Interviewer: The target is a response regulator from Alphaproteobacteria: MARVLVVEDDEAVRDYVSRVLTMHGHSILLAHDGAEAVEQMNAHHFDLLISDIAMPVMDGISLALKVRASRPHVPIILMTGYANERQRAHNLSLLIEGLITKPFTMEQLLSEVGNALKASRERQAKKGDDDGDLMPQSSESQDGMVSSASNSSSD

The starting minibinder is: SKPLTEEDKRSIEIVIEIQKKEFPNLSEEAVRFLRKELVILLQEETDEGFGFEEFRKFFKDKEEADEFVDLLKKIVEEVLRVKRFSQ

Predicted structure:
Amino acid sequence: MARVLVVEDDEAVRDYVSRVLTMHGHSILLAHDGAEAVEQMNAHHFDLLISDIAMPVMDGISLALKVRASRPHVPIILMTGYANERQRAHNLSLLIEGLITKPFTMEQLLSEVGNALKASRERQAKKGDDDGDLMPQSSESQDGMVSSASNSSSD
Amino acid sequence: SKPLTEEDKRSIEIVIEIQKKEFPNLSEEAVRFLRKELVILLQEETDEGFGFEEFRKFFKDKEEADEFVDLLKKIVEEVLRVKRFSQ
């Protein structure tokens, strides 16, 4: 259903998240840290980012800022194991759609993913409201001929 | 100085939105100053000379000013990290 980039340096957490999401029809790309995540972003399109906060080189907050600035339609879920990381992520709630505290259940993970994808689709539908209709169908159709295109950063 | 990219422009607005959400009484004068400082930050790719302490004049409460400046320093550090890493 969605293409998910999972960024996590702990192999057990990475494998668990990957397995749960794959079982529920998502395709997975993996990164071990923020640098690898940026490489994956440059090479592939994603519908969702799930990232650990505490990572070497580029932590999950920096990665979330990068994604929000470069791919504004892509929702972001951060994973945290520490109270101060949770508080930091809360203060930056505009960057993210969800925050999952480790340890988490399958149900918690799936709920956050579902909410994030729903919120993303709702934002994209709202952006599309400014498009005019251009429907070059047969002469019997009713089309809007001119539209104001929003910045289409997701293309 | 380099022209701003579309990503840079979005980063500026993201920072402003974060600070306005956390500090809902932030004056329009403070927002204009913040935008100006962020433009320079991204063009020069350094926070040297960024007017962190000058923001204090927009707050009556010292504790609120401290919280604003502390959050802004963290966000600016992340913005610079992202900008430098992307090159």

Designer: Every structure and every effect on binding here is a computer prediction, not a measurement.

Interviewer: What happens with I18D, in the binder's first helix?

Designer: The starting design has no reliable placement on the target, so Ile18 has no assignable partners. The mutation is predicted to be damaging. The variant cannot be placed reliably either, so contacts offer no explanation.

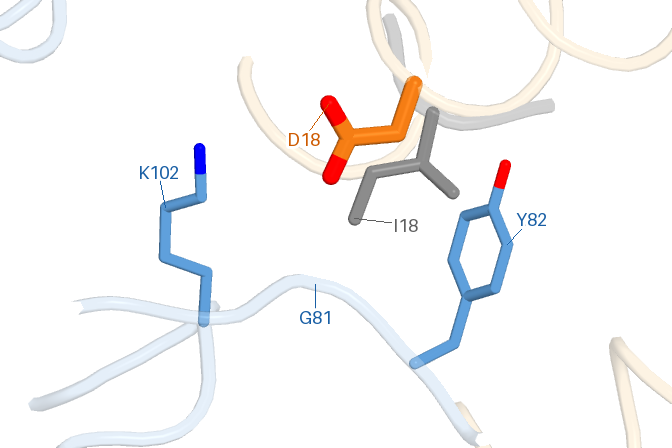
I18D near target Gly81, Tyr82 and Lys102, with the old binder overlaid on the new pose, the old side chain gray, the new one orange and target residues blue. These views use one predicted model apiece and draw its polar contacts as dashes; the text follows the consensus of the predictions, so the two can differ.

Interviewer: And F85A, in the fourth helix?

Designer: Phe85's partners are equally uncertain. Compared with the start, alanine is predicted to be damaging. The pose stays unresolved, so a loss of useful hydrophobic surface is only a guess.

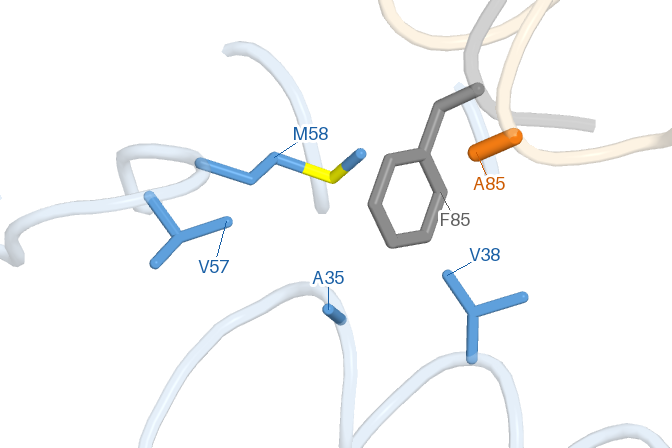
F85A with target Ala35, Val38, Val57 and Met58.

Interviewer: What about S11L, in the first helix?

Designer: Ser11 also has no dependable contacts. This mutation is predicted to be advantageous and is carried forward. The binder now takes a defined position, with Leu11 against Leu65 and Ala69 on a target helix. That nonpolar patch probably suits leucine better than a small, polar serine.

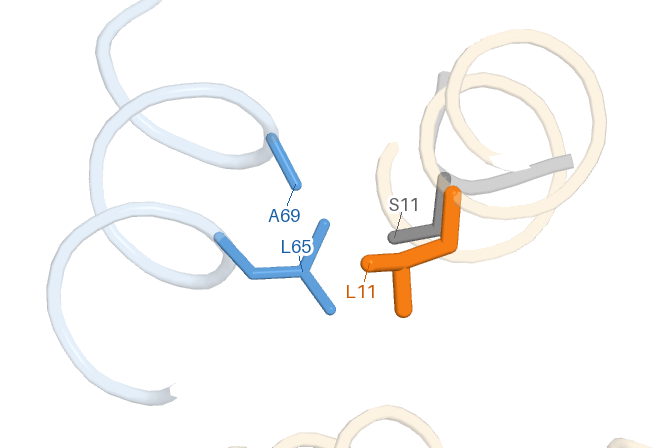
S11L with target Leu65 and Ala69.

Interviewer: With Leu11 in place, how does F85M fare?

Designer: Phe85 rests against target Ala35, Val38 and Met58. Methionine is predicted to be damaging. It keeps only Met58, while target Leu65 gains contact with binder Glu78 and loses binder Ile14. A flexible chain seems to cover this patch less well than a broad ring.

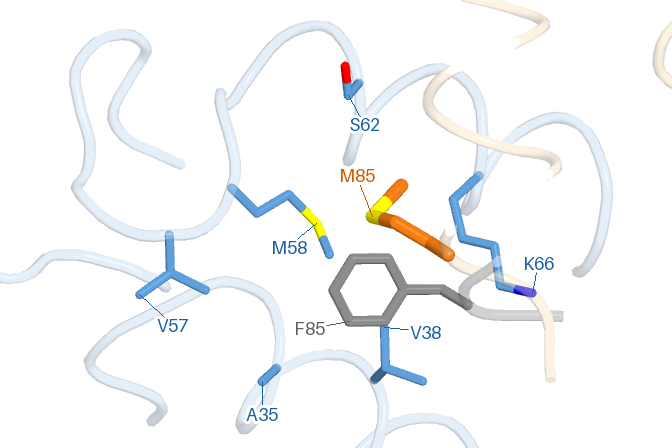
F85M with target Ala35, Val38, Val57 and Met58.

Interviewer: What does K74Y do in the fourth helix?

Designer: Lys74 makes no consistent contact with the target. Tyrosine is predicted to be strongly advantageous, and it joins Leu11 in the best design so far. It lies against target Ile61 and Arg88, plausibly giving both a flat surface to rest on. Elsewhere, binder Ile18 reaches target Leu95, and binder Glu22 and Glu78 gain hydrogen bonds to target Asn91 and Ser62 respectively. Binder Ile14 and Val82 lose touch with target Leu65.

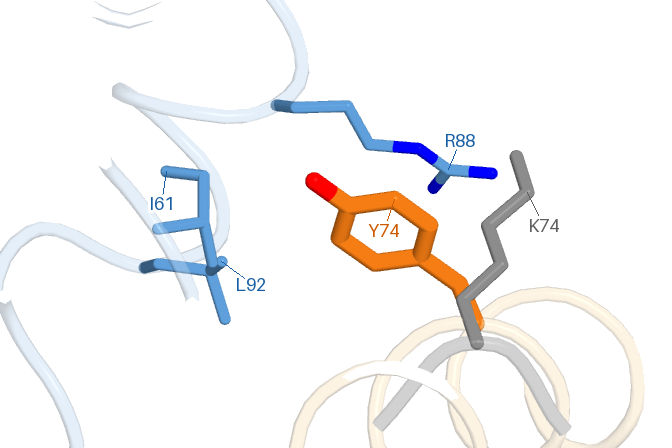
K74Y with target Ile61, Arg88 and Leu92.

Interviewer: How about L11G?

Designer: Leu11 covers target Leu65 and Ala69. Removing its side chain is predicted to be severely damaging. Glycine only grazes Ala69, and target Asn91 loses its contacts with binder Glu22 and Leu71. Like serine, glycine presumably lacks the nonpolar bulk for this spot, and it may also loosen the helix.

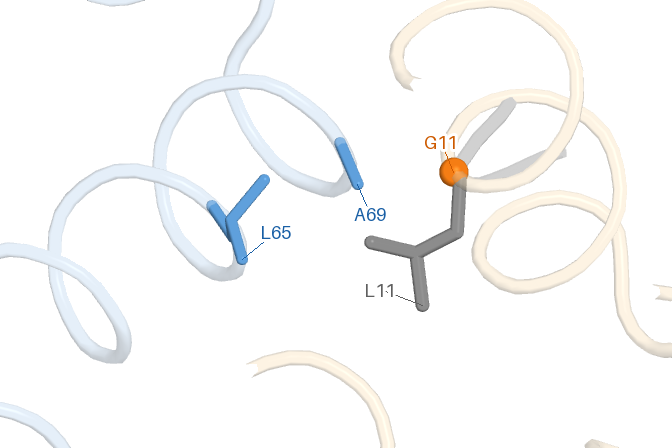
L11G with target Leu65 and Ala69.

Interviewer: And F85R?

Designer: In the best design so far, Phe85 touches target Ala35, Val57 and Met58. Arginine is predicted to be damaging. It keeps Met58 and hydrogen-bonds to the Val57 backbone, but gives up Ala35. Together with alanine and methionine, this suggests that the patch prefers a large aromatic group.

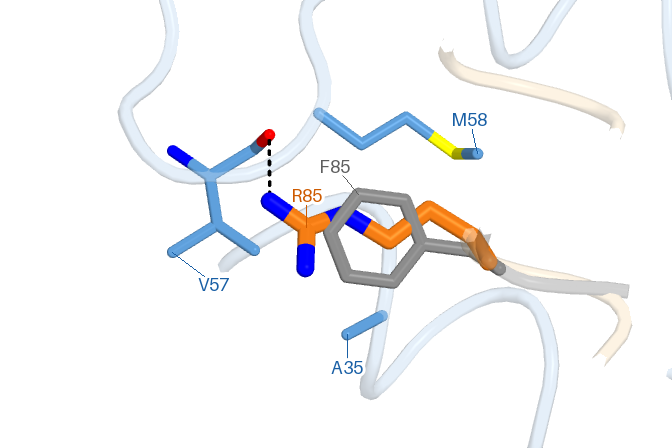
F85R with target Ala35, Val57 and Met58.

Interviewer: What comes of L71F, also in the fourth helix?

Designer: Leu71 sits against target Asn91. Phenylalanine is predicted to be tolerated, with no real change, so leucine stays. The ring adds target Leu92, and binder Glu7 meets target Ser70, but binder Glu22 loses its hydrogen bond to Asn91. The gains and the loss may cancel.

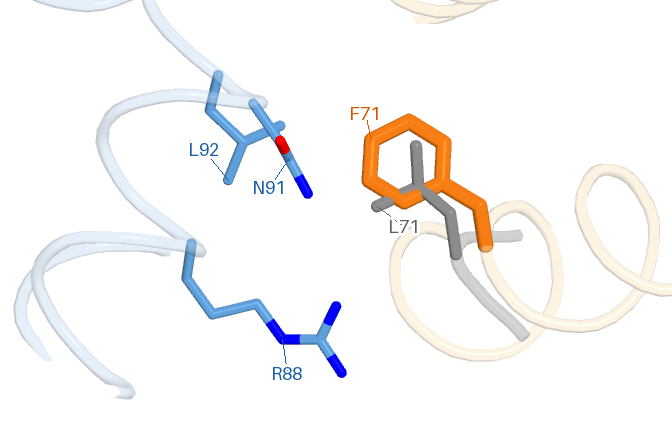
L71F with target Arg88, Asn91 and Leu92.

Interviewer: Back in the first helix, what about K21W?

Designer: Lys21 lies along target Leu94. This variant is predicted to be highly damaging. Tryptophan touches the same leucine, so the contacts don't explain the result. Its bulk or the missing charge could be responsible.

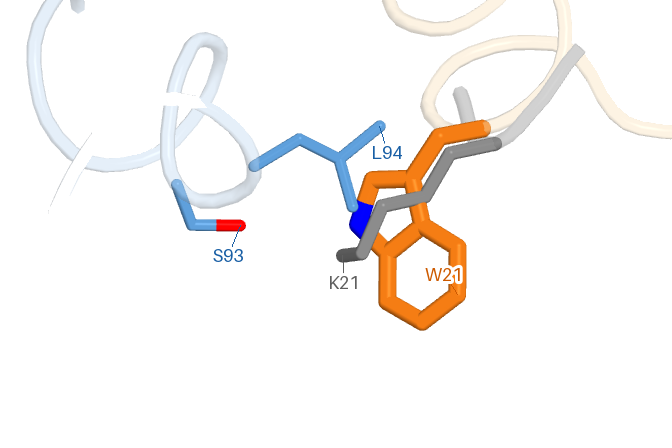
K21W with target Ser93 and Leu94.

Interviewer: How does Y74F compare?

Designer: Tyr74 contacts target Ile61 and Arg88. Dropping its hydroxyl is predicted to be tolerated, without a gain, so tyrosine remains. Phenylalanine keeps both partners, which suggests that the ring does the work.

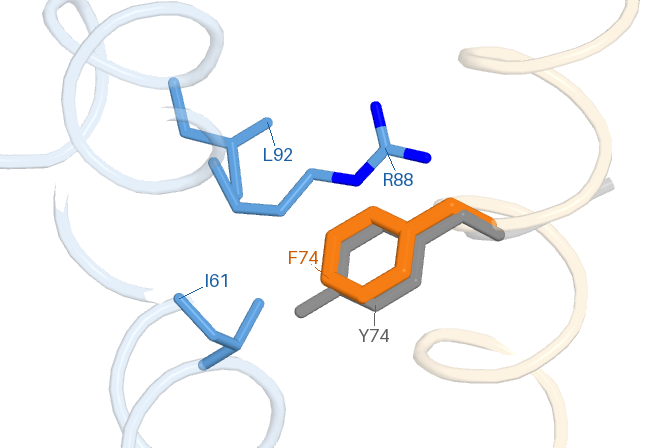
Y74F with target Ile61, Arg88 and Leu92.

Interviewer: And K21R?

Designer: Lys21's partner is still target Leu94. Arginine is predicted to be tolerated, about level with lysine, and is not adopted. It holds that contact and adds a hydrogen bond to target Ser93. Given the tryptophan result, a flexible, positively charged chain seems to suit this position.

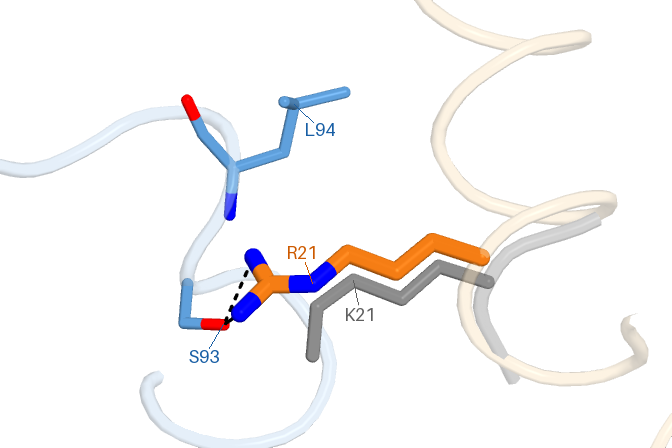
K21R with target Ser93 and Leu94.

Interviewer: What happens with E78H, in the fourth helix?

Designer: Glu78 touches target Ile61 and hydrogen-bonds with target Ser62, close to the like charge of target Asp59. Histidine is predicted to be tolerated but no better, so glutamate stays. It hydrogen-bonds to Asp59 and leans on Ile61 and Ser62, while binder Asp70 gains a salt bridge to target Arg88. Losing the hydrogen bonds to Ser62 may offset these gains and the eased repulsion.

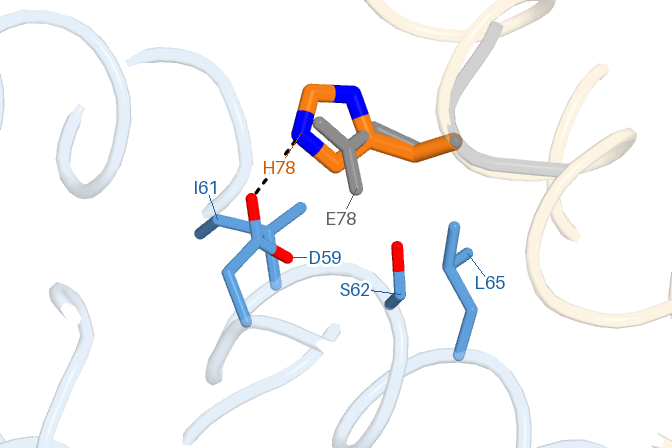
E78H with target Asp59, Ile61 and Ser62.

Interviewer: What about E22F, in the first helix?

Designer: Glu22 rests on target Asn91 and hydrogen-bonds to it. The mutation is predicted to be very damaging. Phenylalanine touches target His90 and Asn91 but cannot make that bond. Binder Ile18, Tyr74 and Ile75 lose target Leu95, Ile61 and Leu92 respectively, although binder Ile14 and Val82 regain target Leu65. The ring appears to shift the binder into a poorer fit.

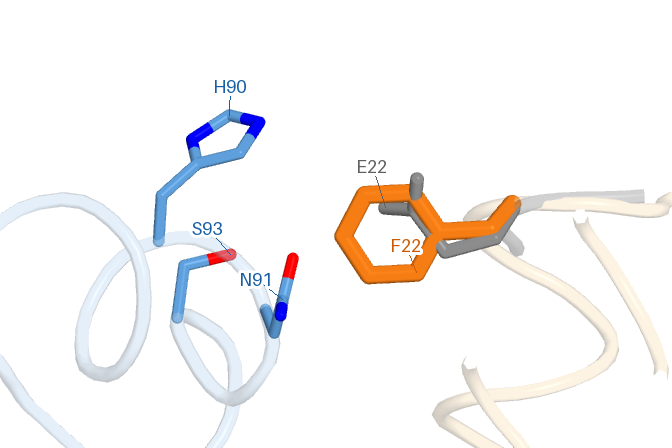
E22F with target His90, Asn91 and Ser93, the old binder overlaid on the new pose.

Interviewer: How does I18T fare?

Designer: Ile18 nestles against target Leu92 and Leu95. Threonine is predicted to be strongly damaging. It reaches only Leu92, and binder Glu22 loses its hydrogen bond to target Asn91. These leucines probably need a larger, nonpolar partner, which also fits the earlier aspartate result.

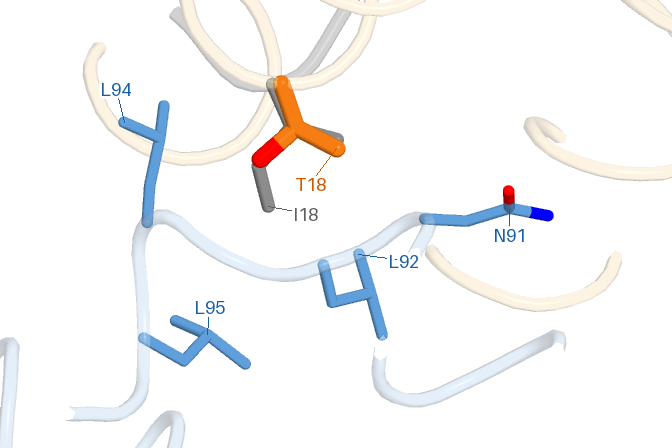
I18T with target Asn91, Leu92 and Leu95.

Interviewer: And I14K, one helical turn away?

Designer: Ile14 lies against target Arg68 and Ala69. Lysine is predicted to be severely damaging. The binder no longer has a reliable placement, so no new contacts can be named. Replacing a hydrophobic group with a positive charge beside Arg68 is a plausible cause.

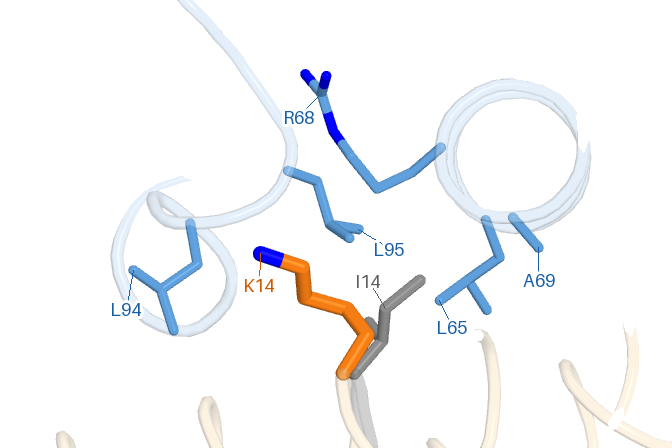
I14K with target Leu65, Arg68 and Ala69, the variant overlaid on the earlier design's pose.

Interviewer: What does R81V do in the fourth helix?

Designer: Arg81 forms a salt bridge with Asp59 in a target loop. Valine is predicted to be advantageous and enters the best design so far. It gives up the bridge and settles against target Met58 and Ser62. Compact packing may be worth more here than a charge pair that competes with water.

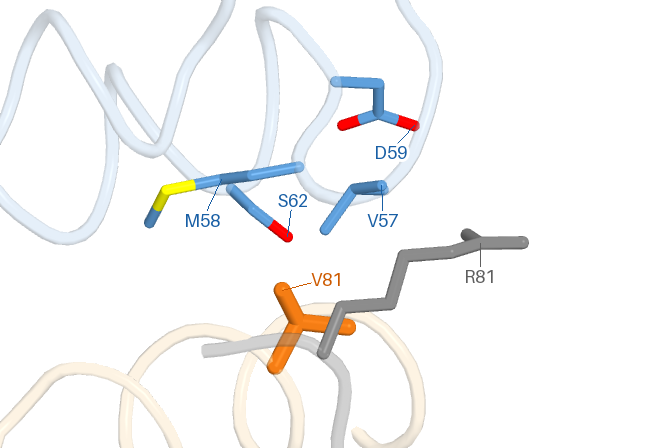
R81V with target Met58, Asp59 and Ser62.

Interviewer: With Val81 present, what about K21R?

Designer: Lys21 now hydrogen-bonds to target Ser93 as well as touching target Leu94. Arginine is again predicted to be tolerated, with little difference, and lysine is kept. It makes the same contacts, so the two look interchangeable.

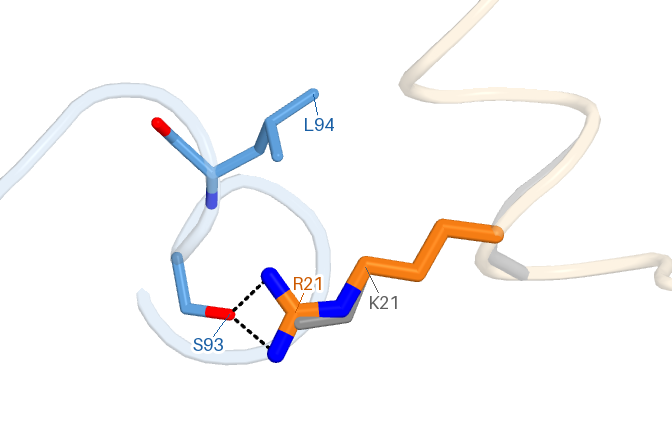
K21R with target Ser93 and Leu94, the old binder overlaid on the new pose.

Interviewer: Which design ranks highest overall?

Designer: The one carrying S11L, K74Y and R81V, which is predicted to be far better than the start and has a confidently modelled interface. Its sequence is: SKPLTEEDKRLIEIVIEIQKKEFPNLSEEAVRFLRKELVILLQEETDEGFGFEEFRKFFKDKEEADEFVDLLKYIVEEVLVVKRFSQ

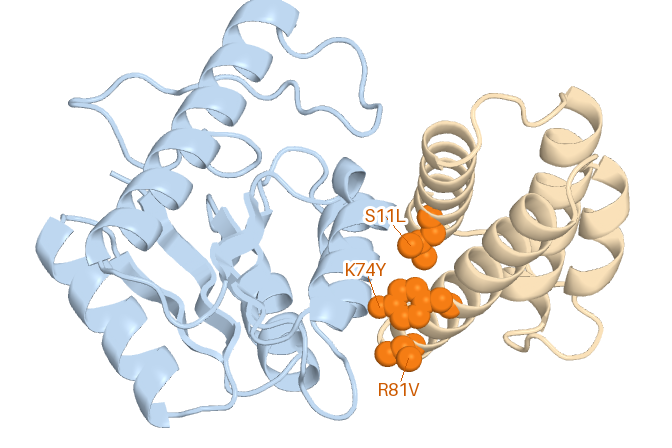
The whole final complex, with the target pale blue, the binder pale orange and side chains that differ from the start as orange spheres.

Interviewer: So what does this target want from a binder?

Designer: The predictions favor hydrophobic packing from two binder helices. On the first, that means leucine at 11 against target Leu65 and Ala69, isoleucine at 14 against target Arg68 and Ala69, and isoleucine at 18 against target Leu92 and Leu95. On the fourth, it means tyrosine or phenylalanine at 74 over target Ile61 and Arg88, valine at 81 by target Met58 and Ser62, and phenylalanine at 85 across target Ala35, Val57 and Met58.

Among the binder's polar positions, they favor glutamate at 22 for target Asn91, and lysine or arginine at 21 beside target Ser93 and Leu94. Binder position 78 accepts glutamate or histidine, and the nonpolar position 71 accepts leucine or phenylalanine.

They argue against small or polar residues at 11 and 18, lysine at 14, bulky aromatics at 21 and 22, and giving up the ring at 74 or 85. An added hydrogen bond or salt bridge does not by itself improve predicted binding, particularly when it costs hydrophobic contact.